# Mutating an antibody against ribosomal protein uS4

The target is bacterial small ribosomal subunit protein uS4.

Target sequence: MEKQKAKFTYGILERQFRNLFNCASRSKGVTGEVLLQLCESRLDNIVFRLGLAPTRSAARQLVSHRHITLNGSVNNIPSTTVKKAMLWAFVKNQNHLML

Starting antibody Fv, numbered sequentially along each chain: VH: DVQLQESGPSLVKPSQTLSLTCSVTGDSFSKIAWSWIRKFPGNRLEYMGFVLFGEDPDYNPSLKSRISITRDTSKNQYYLDLNSVTTEDTATYYCANGLLEYWGQGTLVTVSA VL: DIVLTQSPATLSVTPGNSVSLSCRASQSVGSDLHWYQQKSHESPRLLIKYASQSMSGIPSRFSGSGSGTDFTLSINSVETEDFGMYFCQQDYTMLGTFGGGTKLEIK

Modelled complex:
């Protein structure tokens, strides 16, 4: 149930979700909490949370269609993990993300 | 259009835990990061801790053993717990967004027997 | 840790005169240095971000300059409403730090 709720909420393909779940289950900490952290760190989720798109699905399309830059370069992979330092850089330079 | 407001007790006894809530309203663009800052008597500002969404909090090393910052994103609230307080923790406590552009009004917390 | 040293600690000025406030960083922070004003019983207000970028609504008499380790906040023709505390803050590191402040008071 928790697995399917996260998959549905974040719009993740079955294979990608299974990989995230396996990674979370092997990580230190509570598997459900780690899984949510991994989902929250995805580039498409960040684009959604920053308000650049009205839905996670729209945010995923913005990324896939090369409308998003990461450190000045286009990143078109919605599942890219945004590291803490990079997320902070986004917060400081908000105009950096969109082409 | 972002508004932040601190709430909690204004008086705490030594050795107890100081607990504060930051409530965020308005446009949520800045929901990515939040901070707790305090101002001591004598006008010294101290950055207490920082929460970047999706990540563990970063704490001022001087407070690391006593501080906890948590959040409830469904309520747009951020929480500060400071354990084992002393009179030296008397200060005005502020919450702010991560860029420190928007600040709450501040709440004076006095630690006294 | 990056230490910000503000000088002078107190600056007494007659309204109409101009002043400069100094902030020195213990290591380079590039342009990630910001200036705040705090009047009595108020929350800090961001005046200048990234060393020299004035925030919307800030009077033009406030300006900032510097980079690396040496930064200056200038107030041209100080007005009575300008009296209060001024802090510099760096966010080059994620958990940023504040300077000790400069108190601007009437002479």
């Amino acid at each position: 149930m928790e697995k399917q709720k996260a998959k549905f909420t974040y719009g993740i393909l079955e294979r990608q979700f299974r990989n995230l779940f396996n990674c979370a289950s092997r990580s230190k900490g509570v598997t459900g909490e780690v899984l949510l952290q991994l989902c929250e760190s995805r580039l498409d989720n960040i684009v959604f949370r920053l308000g650049l798109a009205p839905t996670r699905s729209a945010a995923r399309q913005l990324v896939s269609h090369r409308h998003i830059t990461l450190n000045g370069s286009v990143n078109n992979i919605p599942s890219t993990t945004v590291k803490k330092a990079m997320l902070w850089a986004f917060v400081k330079n908000q105009n950096h993300l969109m082409l | 259009d972002v508004q932040l407001q601190e709430s909690g007790p204004s008086l705490v006894k030594p050795s107890q835990t100081l607990s504060l809530t930051c409530s965020v309203t308005g446009d949520s663009f800045s929901k990515i990061a939040w901070s707790w800052i305090r101002k001591f008597p004598g006008n010294r500002l101290e950055y207490m801790g920082f929460v970047l969404f999706g990540e563990d909090p970063d704490y001022n090393p001087s407070l690391k053993s006593r501080i906890s910052i948590t959040r409830d994103t469904s309520k747009n609230q951020y929480y500060l717990d400071l354990n084992s307080v002393t009179t030296e923790d008397t200060a005005t406590y502020y919450c702010a967004n991560g860029l420190l552009e928007y600040w709450g009004q501040g709440t004076l917390v006095t630690v006294s027997a | 840790d990056i230490v910000l040293t503000q000088s002078p600690a107190t600056l007494s000025v007659t309204p109409g005169n101009s002043v400069s406030l100094s902030c020195r960083a213990s290591q380079s922070v590039g342009s990630d240095l910001h200036w705040y004003q705090q009047k009595s019983h108020e929350s800090p207000r961001l005046l200048i971000k990234y060393a020299s970028q004035s925030m919307s609504g800030i009077p033009s008499r406030f300006s900032g300059s510097g980079s690396g380790t040496d930064f200056t906040l200038s107030i041209n023709s100080v007005e009575t409403e300008d009296f209060g505390m001024y802090f510099c803050q760096q966010d080059y590191t994620m958990l940023g730090t504040f300077g000790g402040g400069t108190k601007l008071e009437i002479k």

All structures and binding changes here come from computation, not from measurement.

1. Q: Is the light-chain D91E mutant predicted to bind the target worse? A: Yes, worse. The aspartate rests against target W88 and holds target K92 through a salt bridge and a backbone hydrogen bond. Glutamate keeps the charge but is longer. The mutant cannot be placed reliably, so the cause is unclear, and the starting design remains the template.

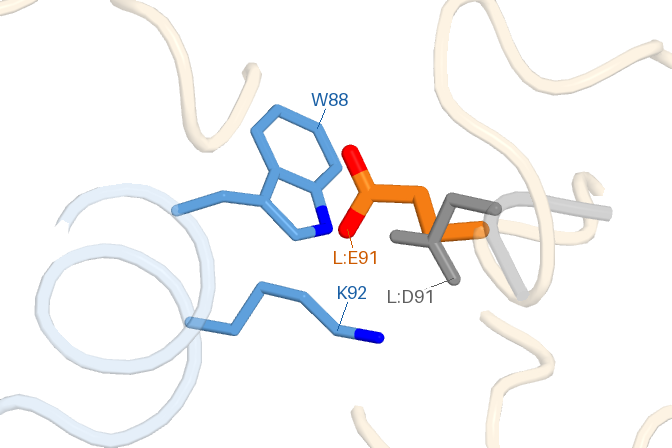
Light-chain D91E beside target W88 and K92, with the old side chain gray, the new one orange and target residues blue. These views use one predicted model apiece and draw its polar contacts as dashes; the text goes by what most predictions agree on, which may be fewer bonds.

2. Q: Do heavy-chain L52F and light-chain Y50F and D91E undermine the template's predicted binding? A: No, they build on it, and all are kept. In a shifted pose, heavy-chain F52 gains target V82 and K83, keeps K84 and L87, and leaves W88. Light-chain F50, lacking a hydroxyl, trades a hydrogen bond to the target K92 backbone for packing against V91 and K92. Light-chain E91 loses the salt bridge. The added packing may outweigh those losses, but no single mutation can take the credit.

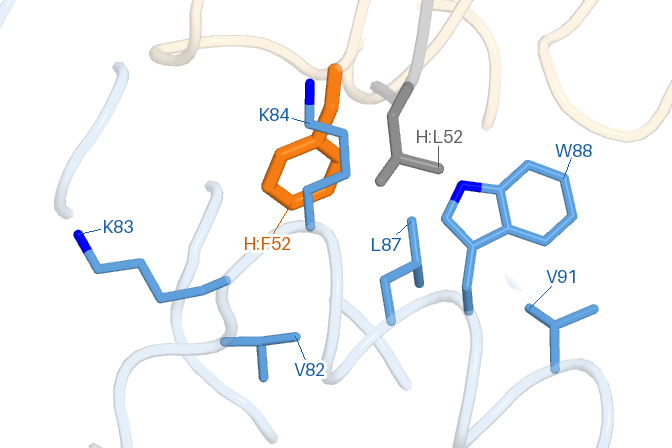
Heavy-chain L52F with target V82, K83, K84, L87 and W88.

3. Q: Pick the word for predicted binding with heavy-chain A33S, W34L and G54N: stronger or weaker? A: Weaker, so the template stays. Heavy-chain N54 meets target E40 and hydrogen-bonds to S41, but the pose moves, and heavy-chain F29 and K31 lose target R49. Neither of the other mutated residues steadily touches the target, though removing a bulky tryptophan could unsettle the antibody's core.

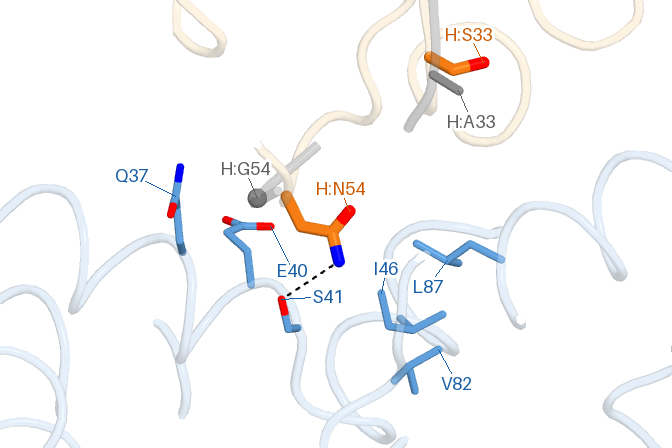
Heavy-chain G54N and A33S with target Q37, E40 and S41, the old binder overlaid on the new pose.

4. Q: What's the verdict on heavy-chain G54N, P57N and E101R? A: Favourable: predicted binding improves, making this the template. Where glycine only grazed target Q37, heavy-chain N54 lies against target E40 and hydrogen-bonds to S41. Heavy-chain N57 adds a backbone hydrogen bond to target K84, while heavy-chain R101 makes no lasting contact. As the pose shifts, heavy-chain F52 gains target W88 and heavy-chain F53 gains target I46 and R49, though heavy-chain F29 loses packing. The new hydrogen bonds plausibly contribute.

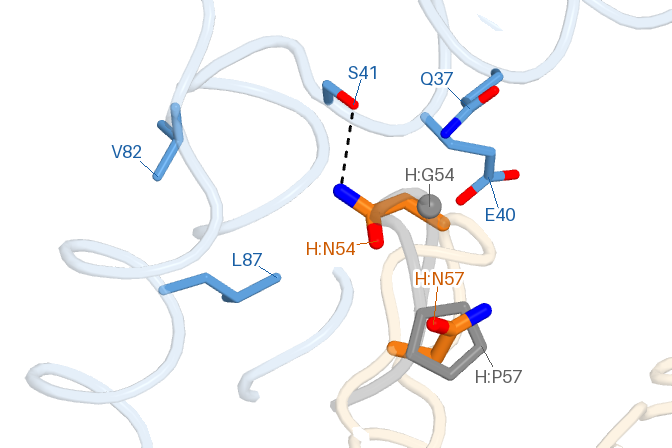
Heavy-chain G54N and P57N with target Q37, E40 and S41, the old binder overlaid on the new pose.

5. Q: Hypothetically, would heavy-chain S28Y and D56Y make binding worse or better? A: Neither: it is predicted to be about the same, and the template stands. Heavy-chain D56 leans on target K84. Tyrosine there also reaches target K83 and L87 and hydrogen-bonds to S41 and the V82 backbone. However, heavy-chain F53 loses target L87, perhaps offsetting the gain, and heavy-chain Y28 finds no steady partner.

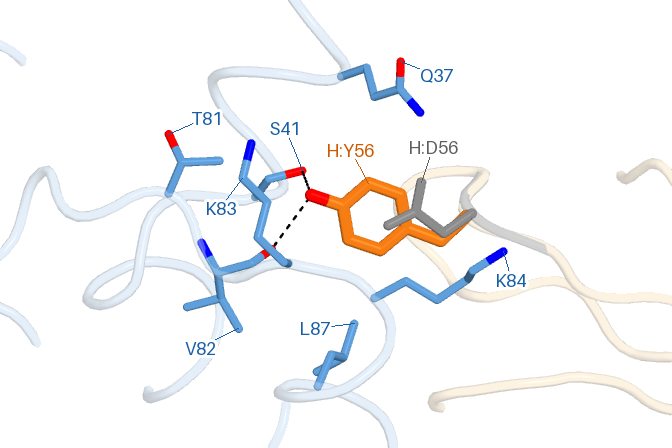
Heavy-chain D56Y with target S41, V82, K83, K84 and L87.

6. Q: Is the heavy-chain N54R mutant expected to bind worse? A: Yes, far worse. Arginine keeps asparagine's contacts with target E40 and S41 and adds a hydrogen bond to the V82 backbone. Those contacts do not explain the drop, although fitting a long, charged side chain here may be costly.

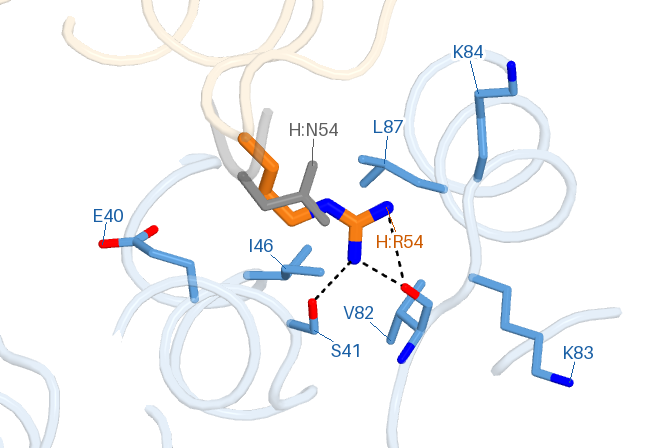
Heavy-chain N54R with target E40, S41 and V82.

7. Q: Does heavy-chain N54L undermine what the template does well? A: Yes, predicted binding falls sharply. Leucine is close to asparagine in size, but its side chain cannot hydrogen-bond to target S41. With no trustworthy pose for this mutant, a preference here for a compact polar residue is only an inference.

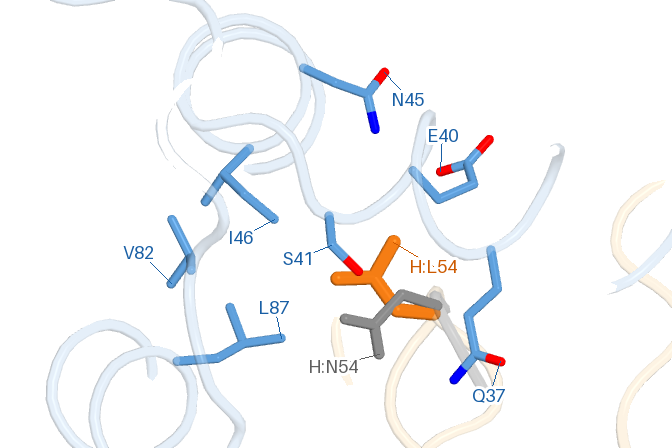
Heavy-chain N54L overlaid on the template's pose, with target Q37, E40 and S41.

8. Q: Stronger or weaker: which describes the light-chain M94V mutant's predicted binding? A: Much weaker. Methionine lies against target A85 and W88, which a short, branched valine may struggle to reach. The mutant's placement is too uncertain to confirm this.

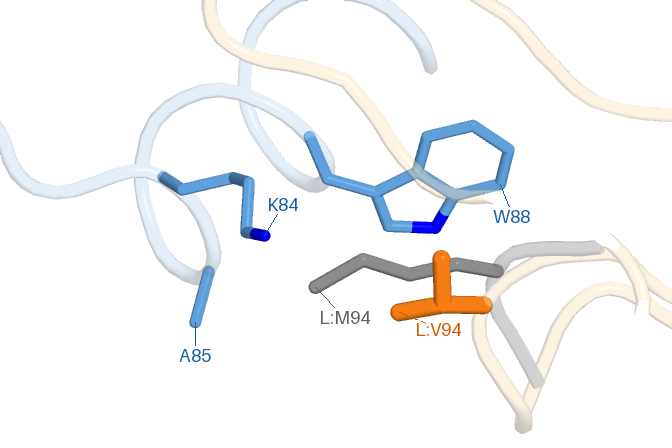
Light-chain M94V with target K84, A85 and W88.

9. Q: What's the verdict on heavy-chain A33S? A: Favourable: computed binding improves, and serine joins the template. Neither residue steadily touches the target, but heavy-chain E55 gains a hydrogen bond to target Q37, suggesting an indirect effect on the loops. With heavy-chain A33S and G54N both now adopted, W34L becomes the likeliest culprit in mutant 3, though the backgrounds differ.

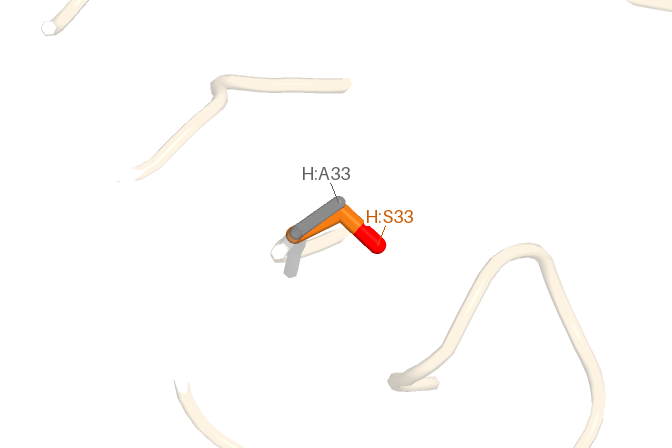
Heavy-chain A33S, with no target residue near enough to draw.

10. Q: Would light-chain T93K make this antibody a worse binder or a better one? A: Far worse, by prediction. Both side chains merely brush target W88. Elsewhere, heavy-chain E55 loses its bond to target Q37, and light-chain E91 moves its packing from target K92 to W88. Added positive charge may also be unwelcome near the target's lysines.

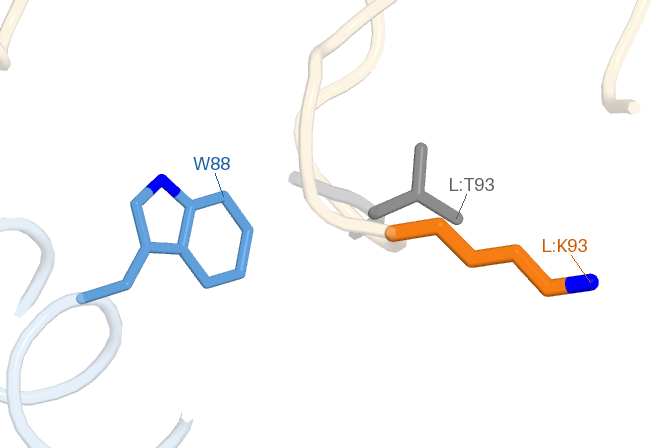
Light-chain T93K with target W88.

11. Q: Is a mutant with heavy-chain D56P and L99P and light-chain Y92K going to bind worse? A: Yes, it is predicted to be far worse. In the template, heavy-chain D56 touches target K84, heavy-chain L99 covers target W88, V91 and K92, and light-chain Y92 skims the surface. No dependable pose emerges for the mutant. The prolines may distort their loops, but the blame cannot be divided.

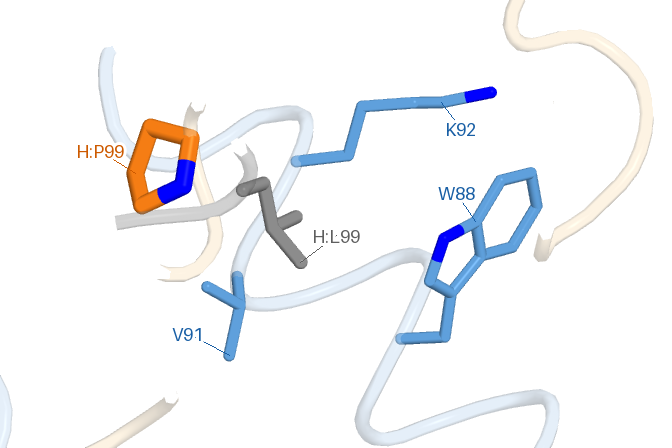
Heavy-chain L99P overlaid on the template's pose, with target W88, V91 and K92.

12. Q: Do light-chain F50Y, E91D and M94L undermine the template's hold on the target? A: Yes, modelled binding weakens. Light-chain Y50 swaps packing on target K92 for a hydrogen bond to its backbone. Light-chain D91 keeps a backbone bond to target K92, adds one to W88 and moves its packing there. Light-chain L94 touches target K84 and A85 as well as W88. These contacts offer no clear reason for the loss.

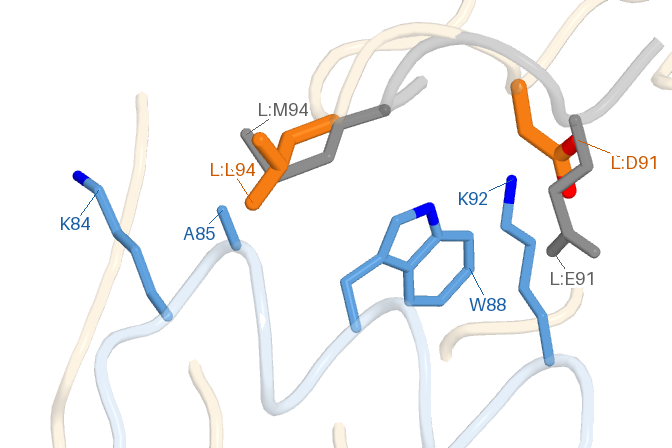
Light-chain M94L and E91D with target K84, A85, W88 and K92.

13. Q: With heavy-chain F53Y and light-chain F50R and E91F, is predicted binding stronger or weaker? A: Weaker, by a wide margin. Heavy-chain Y53 gains a hydrogen bond to the target E40 backbone but loses L87. Light-chain R50 gives up contact with target K92, while light-chain F91 keeps its backbone bond and packs against target W88. Adding an arginine and removing an acid near that lysine probably makes a poor charge match.

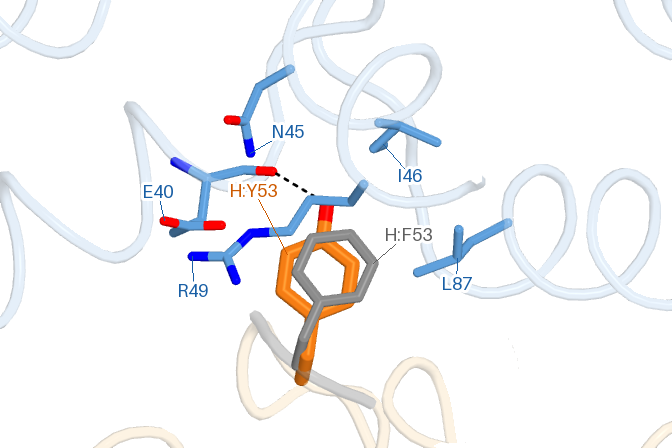
Heavy-chain F53Y with target E40, I46, R49 and L87.

14. Q: What's the verdict on heavy-chain L99F with light-chain M55L? A: Favourable: binding is predicted to improve, and both enter the template. Phenylalanine covers the same target residues as leucine, W88, V91 and K92, and its broad ring may fill the space better. Heavy-chain F29 also gains target V91 and N95. Light-chain L55 has no stable target contact, but could contribute indirectly.

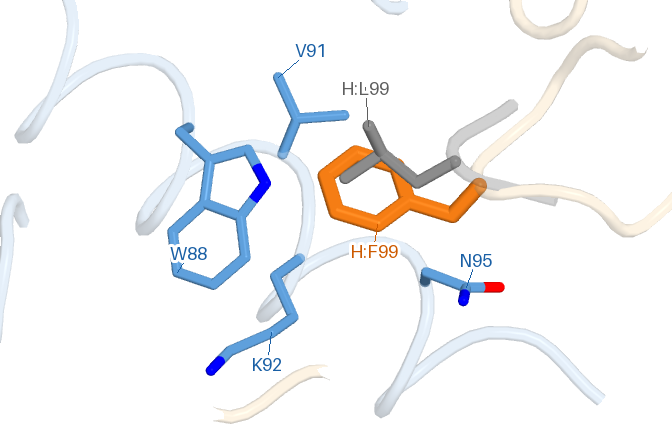
Heavy-chain L99F with target W88, V91, K92 and N95.

15. Q: Would heavy-chain N54T with light-chain Y92V and T93R make binding worse or better? A: Worse, in the prediction. Threonine touches target E40, S41 and L87 and makes a backbone bond to Q37, but lacks asparagine's hydrogen bond to S41. Both light-chain positions stay at the fringe of the interface. The lost bond or the added positive charge could be responsible.

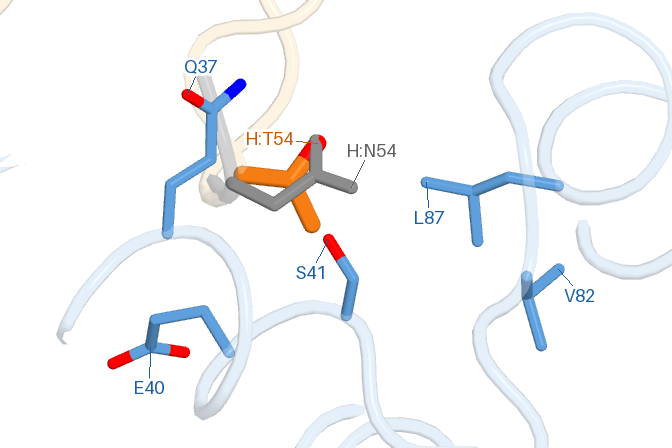
Heavy-chain N54T with target Q37, E40, S41 and L87.

16. Q: Is the heavy-chain E55T mutant predicted to bind worse? A: No, about equally, so the template is unchanged. Threonine loses glutamate's packing against target Q37 but still hydrogen-bonds to it, as heavy-chain D56 now does too. The negative charge appears dispensable here.

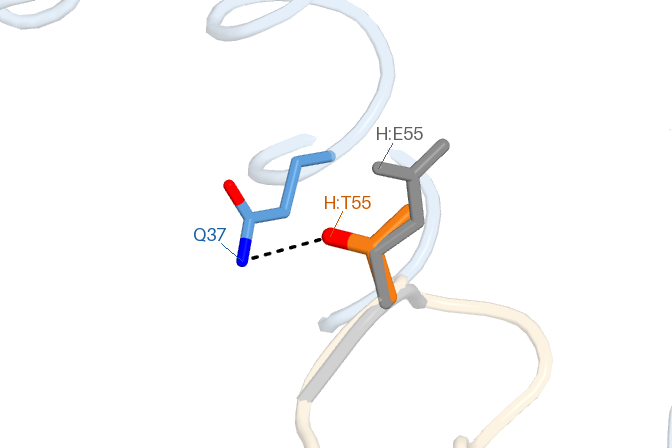
Heavy-chain E55T with target Q37.

The best design is mutant 14, predicted to bind far better than the start, with a confidently modelled interface. It carries heavy-chain A33S, L52F, G54N, P57N, L99F and E101R, plus light-chain Y50F, M55L and D91E.

Final sequence: VH: DVQLQESGPSLVKPSQTLSLTCSVTGDSFSKISWSWIRKFPGNRLEYMGFVFFNEDNDYNPSLKSRISITRDTSKNQYYLDLNSVTTEDTATYYCANGFLRYWGQGTLVTVSA VL: DIVLTQSPATLSVTPGNSVSLSCRASQSVGSDLHWYQQKSHESPRLLIKFASQSLSGIPSRFSGSGSGTDFTLSINSVETEDFGMYFCQQEYTMLGTFGGGTKLEIK

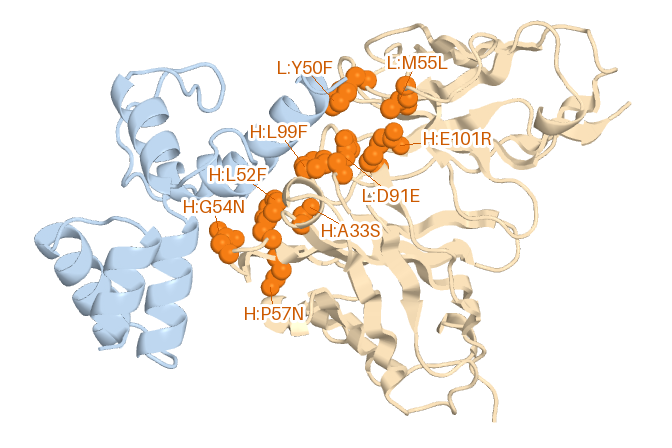
The final complex, with the target pale blue, the binder pale orange and side chains that differ from the start as orange spheres.

For this target, the predictions favor aromatic and other nonpolar side chains along the helix bearing L87, W88, V91 and K92. Heavy-chain F50, F52 and F99 and light-chain F50 and M94 supply them. Heavy-chain F29, I32 and F53 extend that cover across target I46, R49 and L50.

They also favor well-placed polar partners: asparagine at heavy-chain 54 for target S41, a hydrogen-bonding side chain at heavy-chain 55 for target Q37, and a backbone bond from heavy-chain N57 to target K84. Target K92 takes a salt bridge from light-chain D32 and a backbone bond from light-chain E91, a residue that fares poorly when introduced alone. Serine at heavy-chain 33 seems to help indirectly.

The predictions argue against arginine or leucine at heavy-chain 54, valine at light-chain 94 and lysine at light-chain 93. Less certainly, since these come only in combinations, they discourage new prolines in the contacting loops and other positive charges near target K92.